# Mutations in a minibinder against a Treponema protein N-terminal glutamine amidohydrolase

Target sequence: MVSYVPYWCEENVLRFLAGGVADSGAGVLDTRALFILPKNRSVAVFSQRAGRAGDGLVIWDYHAVALVGAPAVGCHGASWLVFDYDSNLDFGIGAERWLEASFGPLGSFGSAGAAYAPLFRILDGPAYVERFFSDRSHMKATDGSWMEPPPPWPASEAAGVRPDERWTLAELRDVGKKTGGGTCDLVGLRRFLDQGAC

Starting binder, 83 residues: MSEGIIEVEGIEYEYWVSDKAIILVKPVEEVAGVDTKELREELADKVMEAIIELLAGELPDEVDIYVSFNGRYVLRRYDLNEQ

Predicted structure:
Amino acid sequence: MVSYVPYWCEENVLRFLAGGVADSGAGVLDTRALFILPKNRSVAVFSQRAGRAGDGLVIWDYHAVALVGAPAVGCHGASWLVFDYDSNLDFGIGAERWLEASFGPLGSFGSAGAAYAPLFRILDGPAYVERFFSDRSHMKATDGSWMEPPPPWPASEAAGVRPDERWTLAELRDVGKKTGGGTCDLVGLRRFLDQGAC
Amino acid sequence: MSEGIIEVEGIEYEYWVSDKAIILVKPVEEVAGVDTKELREELADKVMEAIIELLAGELPDEVDIYVSFNGRYVLRRYDLNEQ
């Protein structure tokens, strides 16, 4: 069964969150969908499989990954693990290491670092599974052909919620929208991820 | 650090030159109808040639140039000593 489809990051994350965490059985894990969004139409991400040799630099219009809070040991909160299907890093790497490898190199880019800097939208995992809607129109060329082969599974219609309760891909990827929650910068994301650190 | 705007075939592009021999390029505004790989590569190659000519003598021996269109990018490595 196919578990990864290139260029369909938001759907890879959807299937990961719908299937994997629900089957853990041992306890309730916190999950999130994390959208990586451009401040100005382009965002730089490093350590990406599709990137150049060396640092793995890719320029995306958006990217999406899954976050899973691991069960706490003792009295401390959960640690966050990152599941980035497009990364050269280990699948399920610790969030601090993922942040540093994926965005840390921007610090040496001068004004380009600001021009290609990320924003982040942190979405409740169960809500993303329930509400995410895409008709896949963003991947249709003007002649009606697919820009990239679509996933083998049906497009998400969010059939369990009313149309005005859906989280459309167009809204989630739009920095100016607050669908599912507002955006934050690297400082804000780091603060969120530190909530569960031991 | 170099940055600016260049116009190629009626399209304005912003560009940035990093200290690490990387040039990042994107249109000032989204370009309609650039939805095939072949067209993206054709436009990107023209922009890259124009930027190399504009910055002649200011670039290191090897540069990587990224040109982004509508969520996709073209990446080329240039060895400017072989050109």

The site on the amidohydrolase comprised a helical stretch from Ser108 to Tyr116, a strand from Val58 to Trp60, and loops bearing Arg41, Arg52, Thr142 and Glu148. All structures and binding outcomes described here were computed rather than measured. Mutated positions always belong to the binder.

## Ser18Gly, Glu29Met and Asp64Ser

With glycine in place of Ser18, methionine in place of Glu29 and serine in place of Asp64, predicted association was strongly disfavored relative to the starting design. No reliable pose emerged. Ser18 had rested against target Phe109 and Asp64 had formed a salt bridge with target Arg52, while Glu29 only grazed the target. Losing either interaction may have mattered.

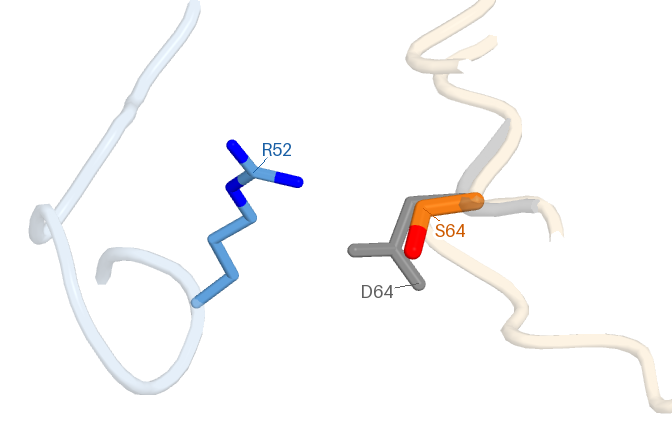
Serine in place of Asp64, overlaid on the earlier pose near target Arg52, with the old side chain gray, the new one orange and target residues blue. The close-ups each come from a single predicted structure, whose polar contacts are dashed; a bond that most other predictions lack is treated as absent in the text.

## Val28Ile, Ser68Val and Leu75Phe

The candidate with isoleucine in place of Val28, valine in place of Ser68 and phenylalanine in place of Leu75 was predicted to have much lower affinity. Its placement was uncertain. Val28 had hydrogen-bonded to target Arg41 through its backbone, and Leu75 had lain against target Arg52. All three replacements added bulk, so crowding was possible.

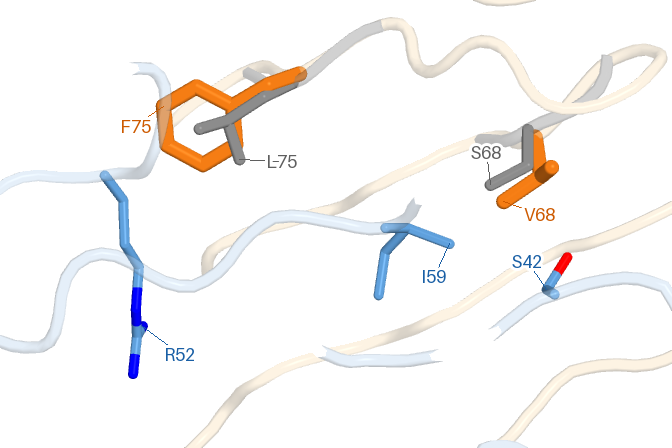
Phenylalanine in place of Leu75 and valine in place of Ser68, overlaid near target Ser42, Arg52 and Ile59.

## Glu3Leu, Lys20Thr and Tyr73Met

The modelled effect of leucine in place of Glu3, threonine in place of Lys20 and methionine in place of Tyr73 was severely detrimental. The binder found no dependable pose. Glu3 had hydrogen-bonded to target Ser111, and Tyr73 had covered target Val58 and Ile59 while bonding to the Ala50 backbone. Neither leucine nor methionine offered a comparable polar group.

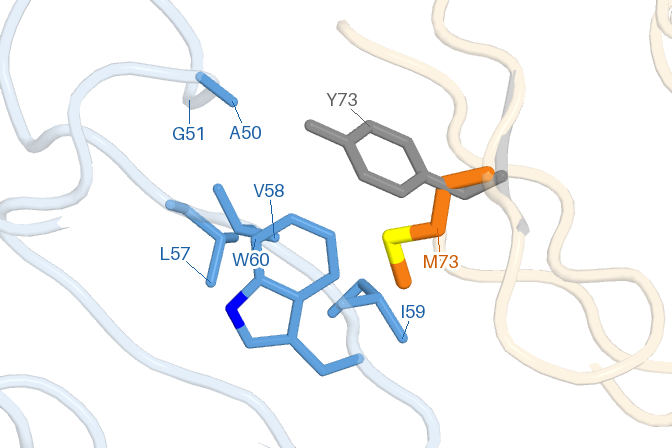
Methionine in place of Tyr73, overlaid near target Ala50, Val58 and Ile59.

## Pro27Trp, Tyr66Glu and Ser68Leu

With tryptophan in place of Pro27, glutamate in place of Tyr66 and leucine in place of Ser68, the binder was expected to fall far short of the best design so far. It could not be placed reliably. The Pro27 backbone had bonded to target Arg41, and Tyr66 had packed against target Arg52, Leu57 and Ile59; either contact could have been disrupted.

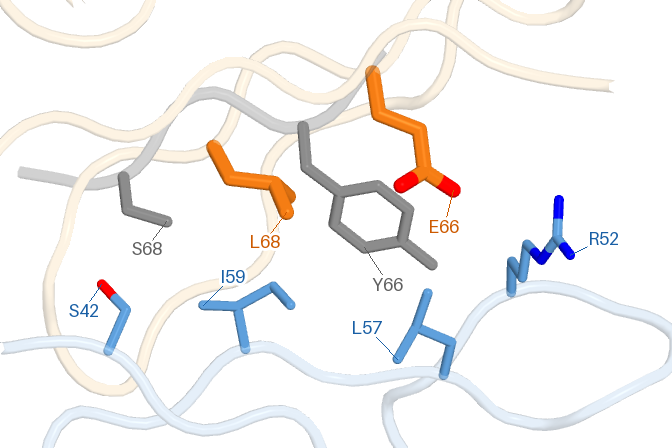
Glutamate in place of Tyr66 and leucine in place of Ser68, overlaid near target Ser42, Arg52, Leu57 and Ile59.

## Leu24Asp, Asp35Leu and Gly71Arg

With aspartate in place of Leu24, leucine in place of Asp35 and arginine in place of Gly71, the target was engaged far less well in the prediction. Arg71 gained a salt bridge to target Asp61, and Asp24 hydrogen-bonded to target Tyr116. However, the pose shifted, and the bonds from Asp35 to target Thr142 and from Glu3 to target Ser111 disappeared, as did Leu24's packing against target Phe109. The new contacts apparently did not compensate.

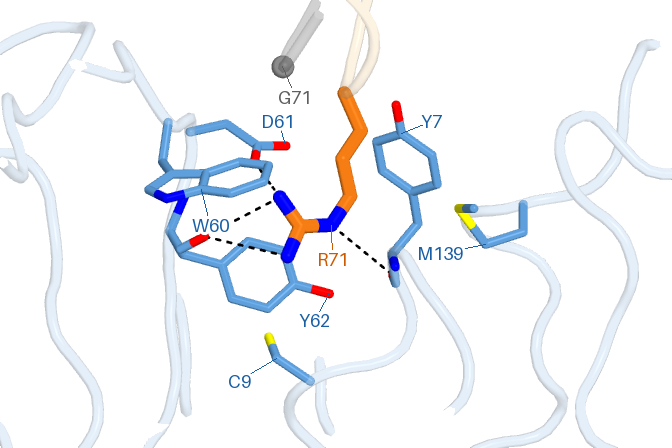
Arginine in place of Gly71, near target Tyr7, Trp60, Asp61 and Tyr62.

## Glu3Leu

Introducing only leucine in place of Glu3 greatly loosened the binder's predicted grip. No trustworthy pose remained. Leucine could not reproduce the hydrogen bond from this first-strand position to target Ser111, suggesting that the polar contact helped locate the binder.

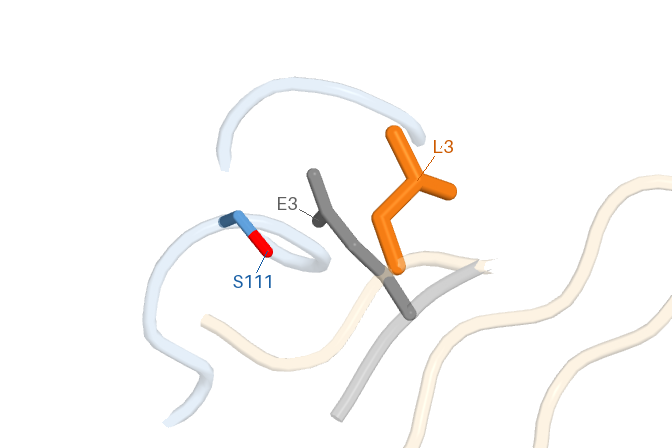
Leucine in place of Glu3, overlaid near target Ser111.

## Tyr66Glu

For the binder carrying only glutamate in place of Tyr66, computed association was heavily disfavored. Its pose was unresolved. Although glutamate might have paired with target Arg52, it lacked the ring that had covered target Leu57 and Ile59 and the hydroxyl suited to the Leu57 backbone. A charge probably fitted this hydrophobic patch poorly.

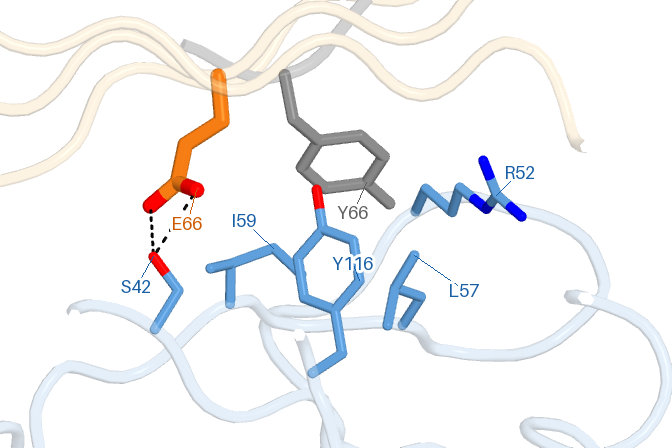
Glutamate in place of Tyr66, near target Arg52, Leu57 and Ile59.

## Leu24Phe, Lys26Ala and Ser68Asp

Phenylalanine in place of Leu24, alanine in place of Lys26 and aspartate in place of Ser68 together lowered predicted affinity sharply. No convincing complex formed. Leu24 and Lys26 had both touched target Tyr116, and alanine could not replace lysine's hydrogen bond to the target's Asn40 backbone. The individual contributions remained unknown.

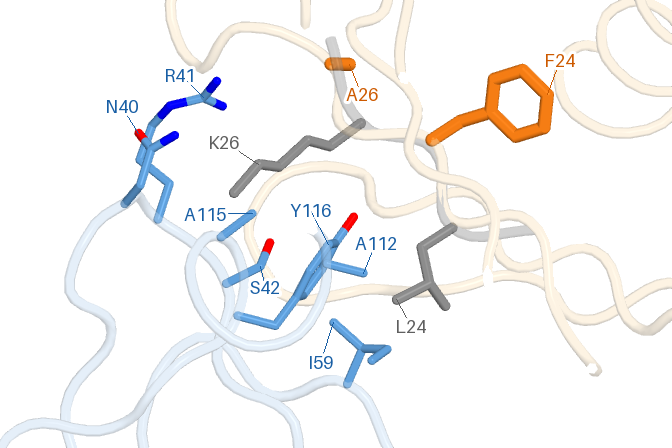
Alanine in place of Lys26 and phenylalanine in place of Leu24, overlaid near target Asn40 and Tyr116.

## Leu24Ala, Tyr66Phe and Arg72Ile

The computed effect of alanine in place of Leu24, phenylalanine in place of Tyr66 and isoleucine in place of Arg72 was highly unfavorable. The binding mode was uncertain. The mutations respectively trimmed a hydrophobic side chain, removed the hydroxyl near target Leu57, and removed the charge paired with target Glu148. Any of these could have contributed.

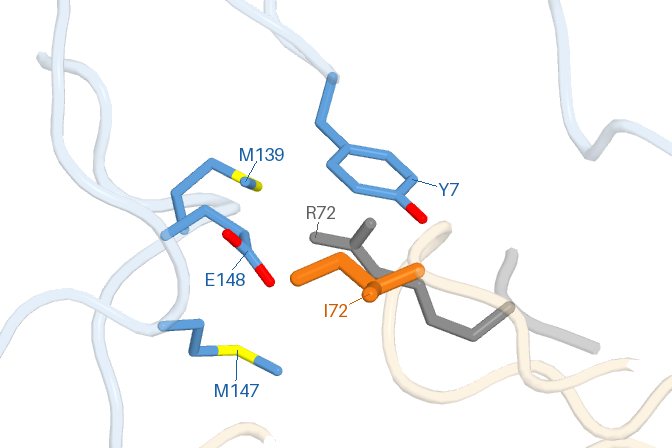
Isoleucine in place of Arg72, near target Tyr7 and Glu148.

## Leu75Asp

With aspartate in place of Leu75, the binder was expected to track the best design so far closely. Packing against target Arg52 gave way to a salt bridge, but binder Asp64 lost its own bridge to that arginine, and Ile22 and Tyr66 lost contact with it. Despite some new polar contacts elsewhere, gains and losses seemed to cancel. The mutation was not retained.

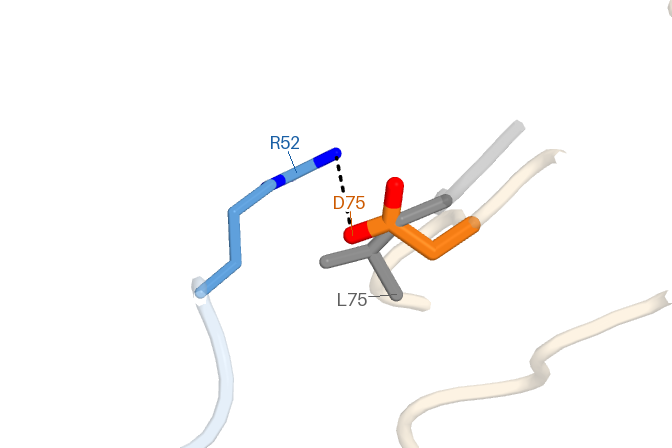
Aspartate in place of Leu75, near target Arg52.

## Trp16Phe, Leu24Phe and Asp35Asn

With phenylalanine in place of both Trp16 and Leu24, and asparagine in place of Asp35, modelled engagement of the target was much poorer. No pose was well supported. Trp16 had spanned target Ser111, Ala112, Ala115 and Tyr116. A smaller ring may have covered that helix less fully, though the other mutations could equally have been responsible.

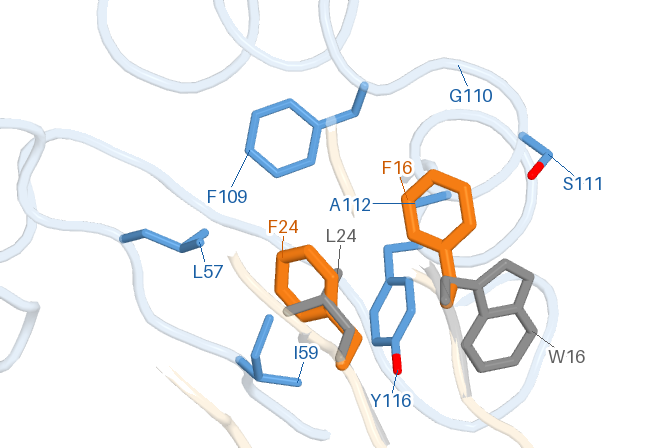
Phenylalanine in place of Trp16 and Leu24, overlaid near target Phe109, Ser111, Ala112 and Tyr116.

## Asp64Glu

Glutamate in place of Asp64 markedly weakened the predicted hold on the target. The binder lacked a reliable pose despite keeping its charge. The extra methylene may have misplaced the carboxylate that had reached from the fourth strand to target Arg52.

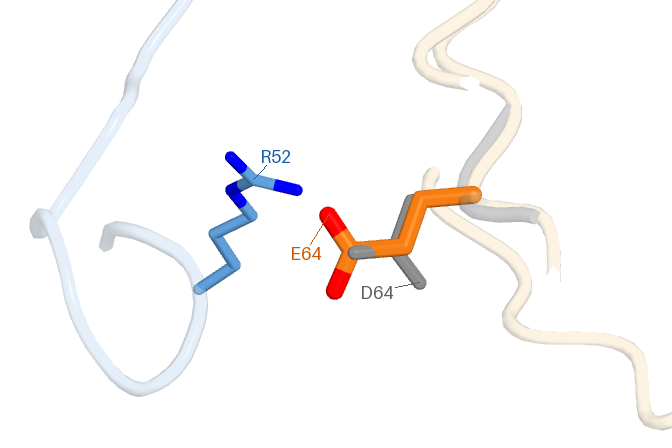
Glutamate in place of Asp64, overlaid near target Arg52.

## Asp35Ile

For the binder carrying isoleucine in place of Asp35, predicted association was far less favorable. Its position was again uncertain. This loop aspartate had hydrogen-bonded to both the backbone and the side chain of target Thr142, which a hydrocarbon side chain could not do.

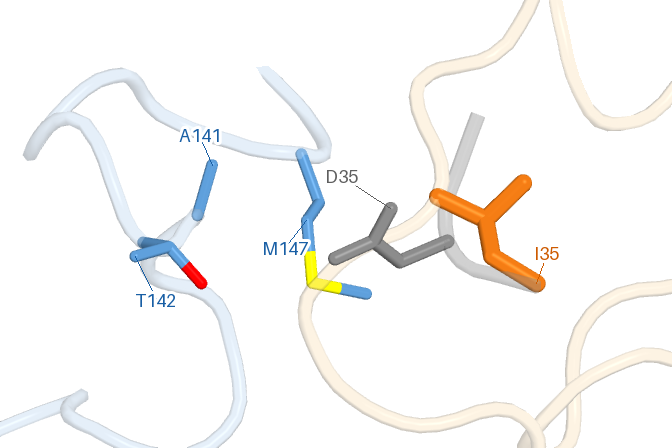
Isoleucine in place of Asp35, near target Ala141 and Thr142.

## Lys26Arg

Arginine in place of Lys26 was predicted to enhance affinity. This third-strand residue gave up packing against target Tyr116 but kept the bond to the target's Asn40 backbone, added one to Ser42, and lay against Arg41 despite their like charges. Binder Glu14 also gained a salt bridge to target Arg41. The guanidinium's additional hydrogen-bond donors plausibly suited this loop. The candidate replaced the starting design as the best design so far.

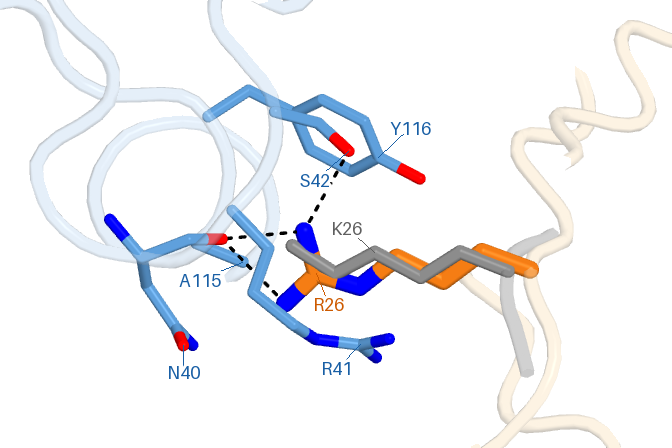
Arginine in place of Lys26, near target Asn40, Arg41, Ser42 and Tyr116.

## Lys20Glu, Ile22Val and Ser68Thr

The modelled effect of glutamate in place of Lys20, valine in place of Ile22 and threonine in place of Ser68 was favorable relative to the Arg26 design. Whereas Lys20 had only brushed the target, Glu20 hydrogen-bonded to target Ser108, packed against Phe109, and bonded to Arg52 through its own backbone. Val22 kept isoleucine's contacts with target Arg52, Leu57 and Phe109, and Thr68 stayed marginal. The loop contacts offered a plausible explanation, but no mutation was tested alone. All three were retained.

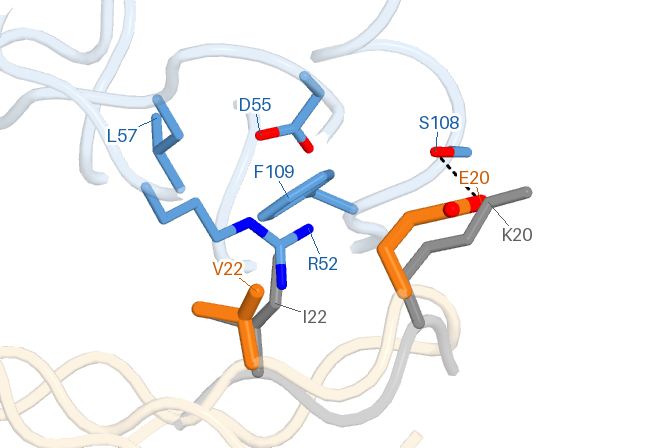
Valine in place of Ile22 and glutamate in place of Lys20, near target Arg52, Leu57, Ser108 and Phe109.

## The resulting design and its interface

The best design overall carried Glu20, Val22, Arg26 and Thr68. It had a confidently modelled interface and was predicted to bind far better than the starting design.

Final binder: MSEGIIEVEGIEYEYWVSDEAVILVRPVEEVAGVDTKELREELADKVMEAIIELLAGELPDEVDIYVTFNGRYVLRRYDLNEQ

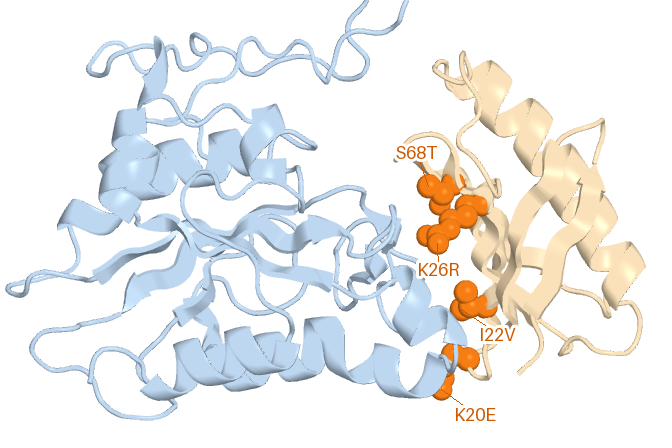
The final complex, with the target pale blue, the binder pale orange and mutated side chains as orange spheres.

The predictions favored a hydrophobic sheet face, with binder Trp16, Val22, Leu24, Tyr66 and Tyr73 covering the target's helical stretch and Leu57 to Trp60. Around it, they favored precisely placed polar groups: Glu3 for target Ser111, Asp35 for target Thr142, the short Asp64 for target Arg52, and Arg26 for the target's Asn40 to Ser42 loop. Support for Glu20 near target Ser108 and Arg72 near target Glu148 came only from combined mutations. Position 75 accepted leucine or aspartate. The predictions argued against hydrophobic replacements at positions 3 and 35, glutamate in place of Tyr66, and lengthening Asp64 even with its charge preserved.